User: How does a binder grip a site where greasy side chains lie among charged ones, spread over a helix, strands and loops? The target is probable plastid-lipid-associated protein 11 (PAP11) from Arabidopsis thaliana chloroplasts.

Target sequence: CSIFANPAQRAKRKLLELISEEDRGLRTQKDPKKRDEIVNAIESMTVIGRSSITTDDSLSATWRLLWTTEKEQLFIIEKAGLFGTTAGDVLQVIDVNKRILNNVITFPPDGVFFVRSDIDIASPQRVNFRFNSAVLRGKNWELPLPPFGKGWFENVYMDGEIRVAKDIRGDYLIVDRAPYNWTESFV

Starting 120-residue minibinder: DPEEELKKALEALERLFRALKLLPESPEAYLELAKLLLRAAKLLARAAVEEDRAGNYQEAHLLYPQAIFVLMRAYMYLELALAQETDPSRREQLERLIKELEDKIVEYMERAYQLEEKLS

Advisor: It has to cover the nonpolar surface without stranding the charges. Binder helix 3 runs from the target's K71, E72, F75, K79 and F83 to its W141 and L143, while helix 4 also meets F83 and W141. Every structure and binding effect here is computed, not measured. The baseline is the best design so far.

User: Should I expect P65F with V106R to boost binding?

Advisor: Yes, a boost is predicted. On helix 3, P65 touches target L143, whereas F65 reaches W141. On helix 4, V106 only grazes target L82, whereas R106 rests against it. Longer side chains and removal of a helix-straining proline may both help, but their shares are unknown. Both swaps enter the baseline.

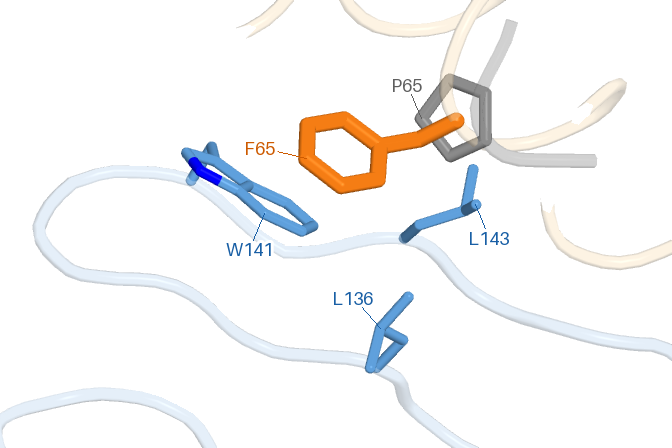
P65F near target L136, W141 and L143, with the old side chain gray, the new one orange and target residues blue. Each close-up shows one of several predicted models, with close polar atoms joined by dashes; the text goes by what most predictions agree on, which may be fewer bonds.

User: Is M76Q with R106V a gain, a loss or neutral?

Advisor: A large predicted loss. In the baseline, M76 on helix 3 lies against target E72 and F75, and R106 against L82. The mutant cannot be placed reliably, so lost packing is only a guess. The baseline stands.

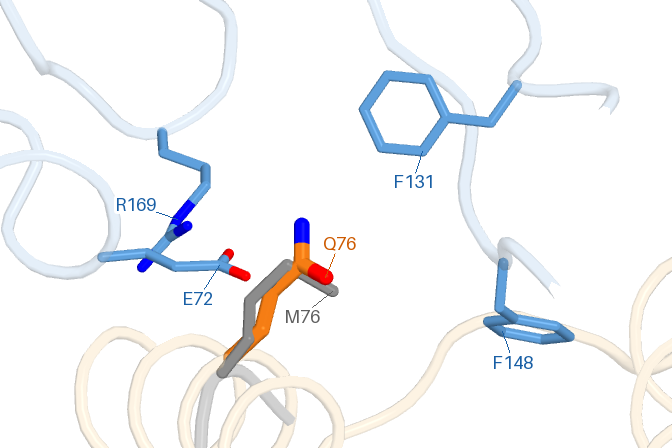
M76Q with target E72, F131, F148 and R169, the old binder overlaid on the new pose.

User: Is E79Y with A83S likely to strengthen binding?

Advisor: No, predicted binding is far weaker. The binder sits differently, and its position 79 moves from target F75 to W141. Position 83, also on helix 3, has no stable partner before or after. Neither swap can be blamed alone, and neither is kept.

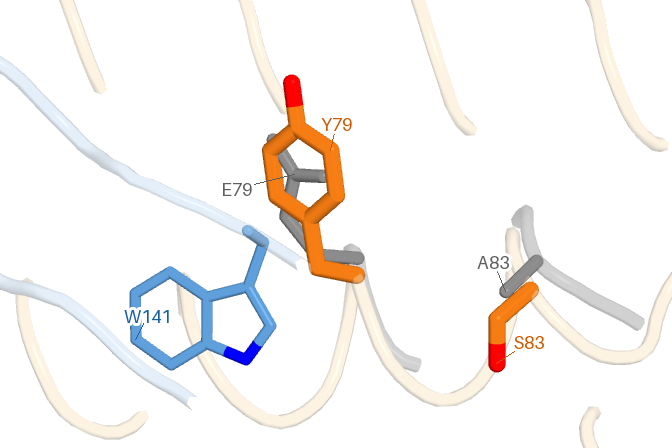
E79Y and A83S with target W141, the old binder overlaid on the new pose.

User: Is weaker binding predicted for F69N with A83L?

Advisor: Yes, much weaker binding is predicted. Baseline F69 on helix 3 meets target L145, while A83 has no steady contact. The mutant's placement is uncertain. Small, polar asparagine plausibly suits that greasy patch poorly, though A83L may contribute. Both are dropped.

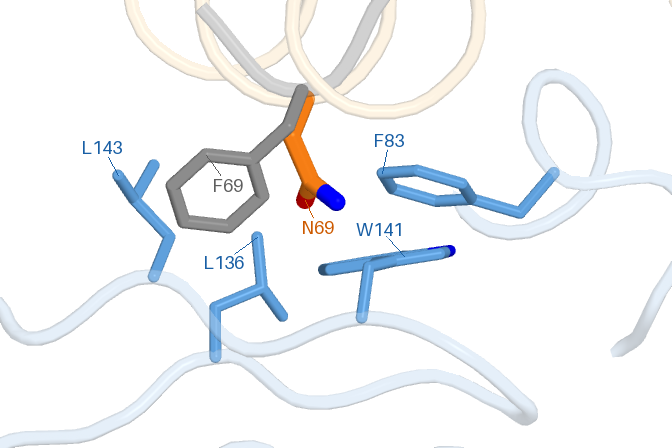
F69N with target F83, L136, W141 and L143, the old binder overlaid on the new pose.

User: Should I expect a boost from E79M?

Advisor: No, expect little change. The pose shifts again, with M79 against target W141 where E79 meets F75. A shifted pose therefore need not mean a worse prediction. The baseline keeps E79.

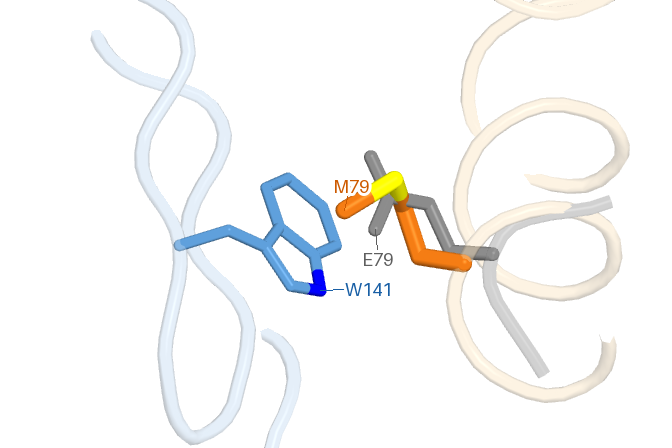
E79M with target W141, the old binder overlaid on the new pose.

User: Label Y75L with A83E as gain, loss or neutral.

Advisor: A predicted gain. On helix 3, Y75 contacts target F75, K79 and L82 and hydrogen-bonds to K79, while L75 retains only F75. Binder E83 forms a salt bridge with target K71, which alanine cannot. That pairing may outweigh the lost contacts, or leucine may simply fit better. Both swaps carry forward.

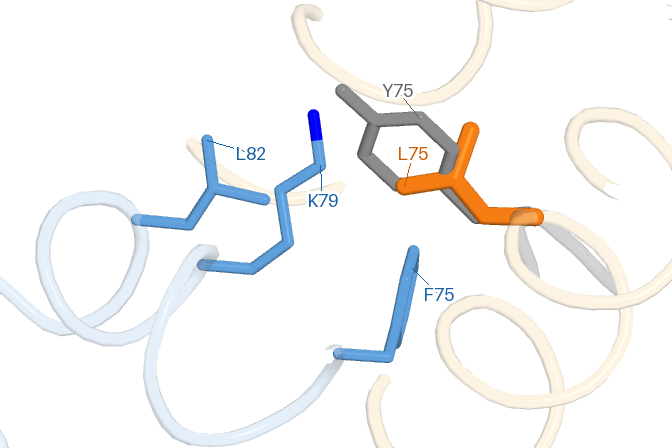
Y75L beside target F75, K79 and L82.

User: Is L62M likely to strengthen binding?

Advisor: No, it is predicted to be neutral. Either side chain reaches from helix 3 to target L143, apparently an even nonpolar trade despite some contact changes elsewhere. L62 stays.

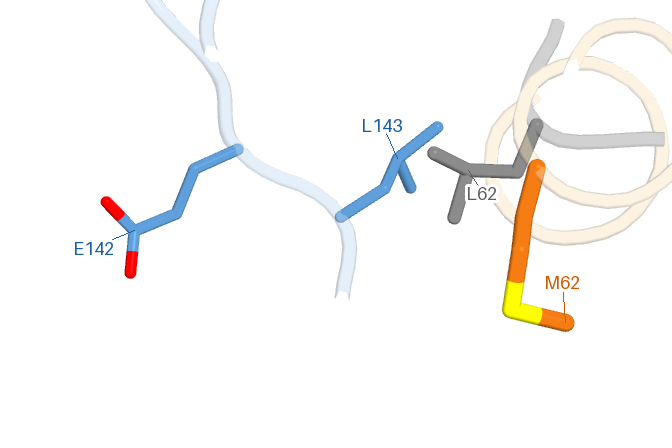
L62M beside target E142 and L143.

User: Is the H61L mutant expected to bind less well than the baseline?

Advisor: No, far better binding is expected. Both residues sit on helix 3 against target W141, but leucine may cover the indole without the cost of stripping water from histidine's nitrogens. Binder E116 also gains contact with target K139, including a hydrogen bond to its backbone. H61L joins the baseline.

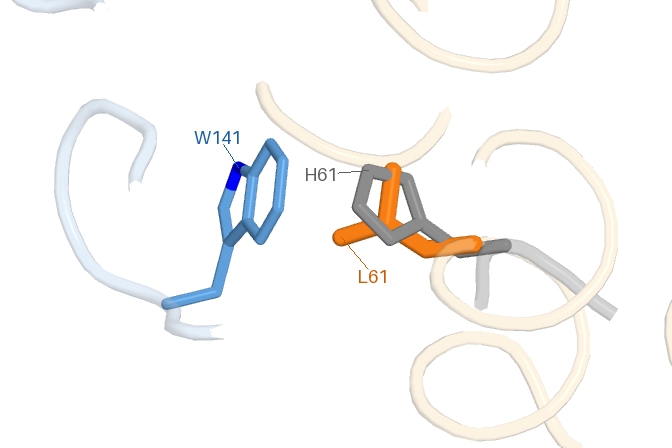
H61L beside target W141.

User: Should I expect M72Y to boost binding?

Advisor: No, expect a steep decline. M72 on helix 3 nestles among target F75, K79 and F83. Tyrosine keeps these, adds I76 and hydrogen-bonds to the backbone of F75 and I76. Those contacts do not explain the decline, though burying the hydroxyl may cost more than its bonds repay. The swap is dropped.

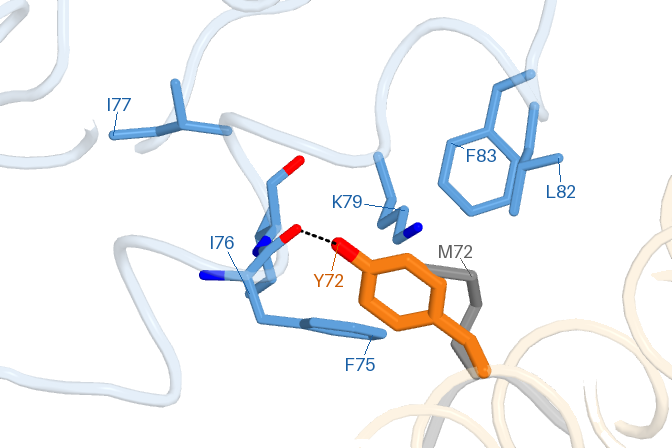
M72Y among target F75, I76, I77, K79, L82 and F83.

User: Gain, loss or neutral for M76R?

Advisor: Neutral, by prediction. Arginine keeps methionine's contacts with target E72 and F75, touches K71 and forms a salt bridge with E72. Desolvation and the positive K71 nearby might cancel the benefit. The baseline is unchanged.

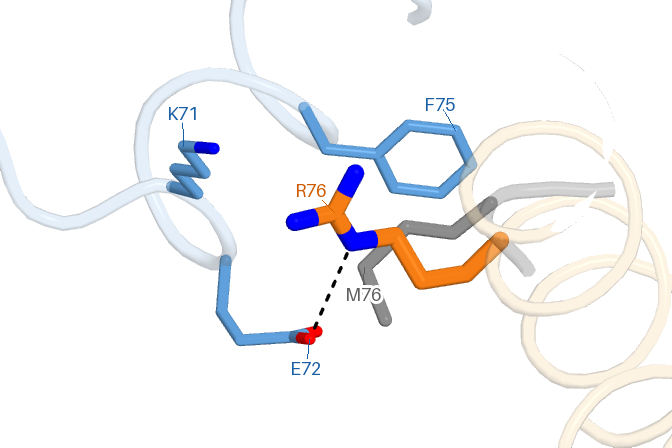
M76R beside target K71, E72 and F75.

User: Is R106D likely to strengthen binding?

Advisor: No, it is predicted to weaken it greatly. Arginine lies against target L82, but aspartate hardly reaches it, and binder E102 loses its L82 contact too. A short, charged side chain is probably a poor substitute for arginine's long hydrocarbon stem. R106 stays.

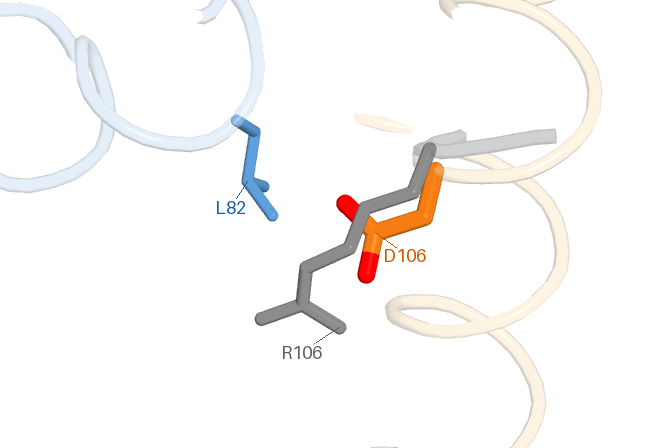
R106D beside target L82.

User: Is weaker binding predicted for M72F?

Advisor: No, slightly better binding is predicted. Phenylalanine keeps target F75, K79 and F83 and adds I76 and L82. The pocket evidently accepts a ring, which points to the hydroxyl as tyrosine's problem. M72F enters the baseline.

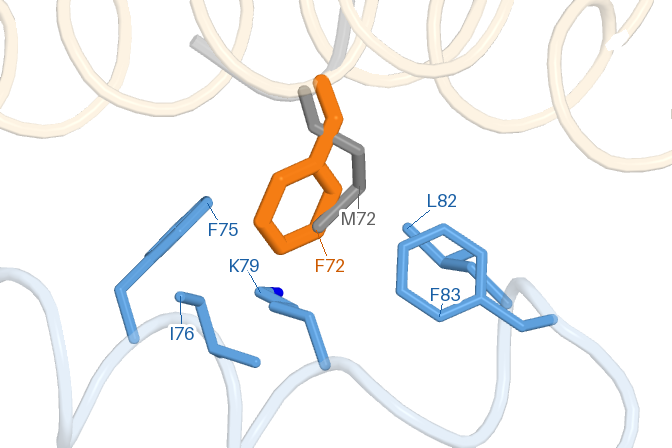
M72F among target F75, I76, K79, L82 and F83.

User: Should I expect R73M to boost binding?

Advisor: No, expect about the same. R73 on helix 3 touches target F148 in this baseline, while methionine finds no lasting partner. That contact seems to matter little, or changes elsewhere offset it. R73 remains.

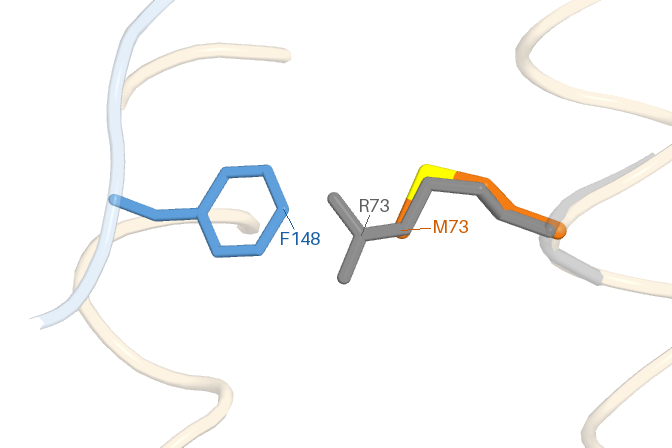
R73M with target F148.

User: How would you label F65L?

Advisor: Neutral in the prediction. Phenylalanine meets target L136 and W141, and leucine only W141. Binder L62 and F69 lose contacts while helix 1 gains some, so the ring appears dispensable. The baseline retains F65.

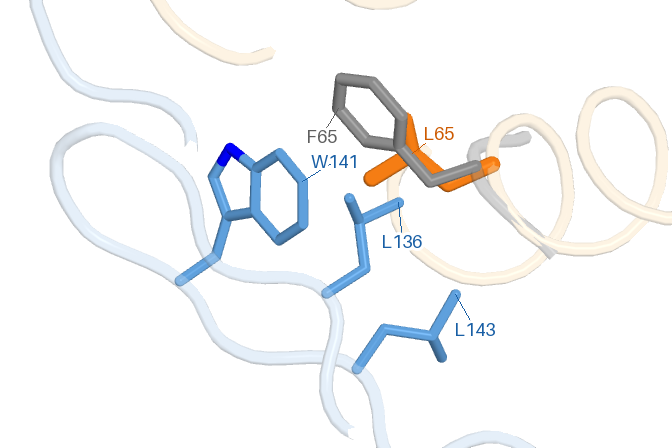
F65L near target L136, W141 and L143.

User: Is Q66S with M76W likely to strengthen binding?

Advisor: Yes, stronger binding is predicted. On helix 3, Q66 leans on target L143, which S66 merely brushes and binder L10 now contacts. W76 keeps methionine's partners, target E72 and F75, and adds K71. The broad indole may cover that surface better, but neither swap is tested alone. Both are kept.

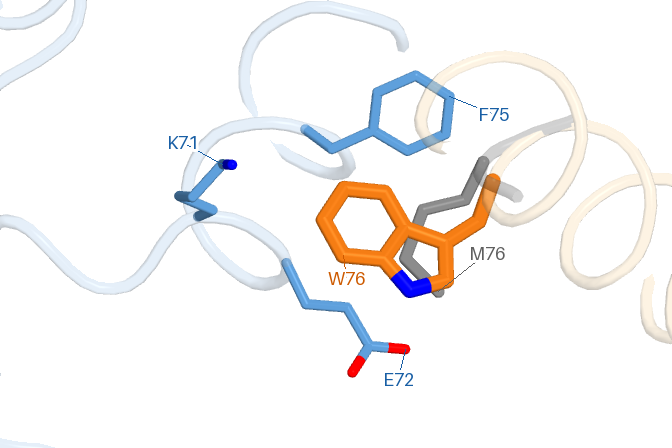
M76W beside target K71, E72 and F75.

User: Which design comes out best overall?

Advisor: The one carrying H61L, P65F, Q66S, M72F, Y75L, M76W, A83E and V106R. Its predicted binding is far better than the start's, and its interface is modelled with confidence.

Its sequence: DPEEELKKALEALERLFRALKLLPESPEAYLELAKLLLRAAKLLARAAVEEDRAGNYQEALLLYFSAIFVLFRALWYLELALEQETDPSRREQLERLIKELEDKIREYMERAYQLEEKLS

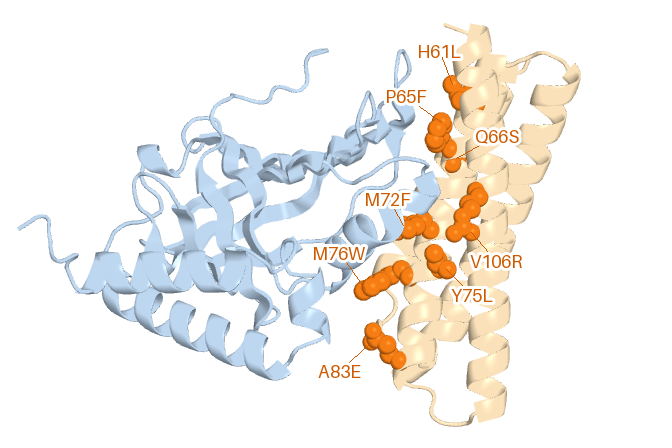
The final complex, with the target pale blue, the binder pale orange and side chains that differ from the start as orange spheres.

User: What does this target want from a binder?

Advisor: The predictions favor a largely nonpolar face on helix 3. At one end, binder positions 61, 62 and 65 cover target W141. Leucine at 61 gives the clearest single-swap gain, while 62 accepts leucine or methionine and 65 phenylalanine or leucine. Binder F69 meets target F113, L145, P146 and F148, and binder F72 sits among target F75, I76, K79 and F83. Further along, binder L75 and W76 cover target F75, and binder E83 pairs with target K71, though each of these three arrives in a double swap. On helix 4, I105 and M109 cover target F83, and a long side chain such as arginine is favored at 106, beside target L82.

The predictions disfavor tyrosine at 72 and aspartate at 106, along with the pairs M76Q with R106V, E79Y with A83S, and F69N with A83L. An added hydrogen bond or salt bridge does not by itself bring better predicted binding, so the favored design has a well-fitted nonpolar center with charge pairs around its edge.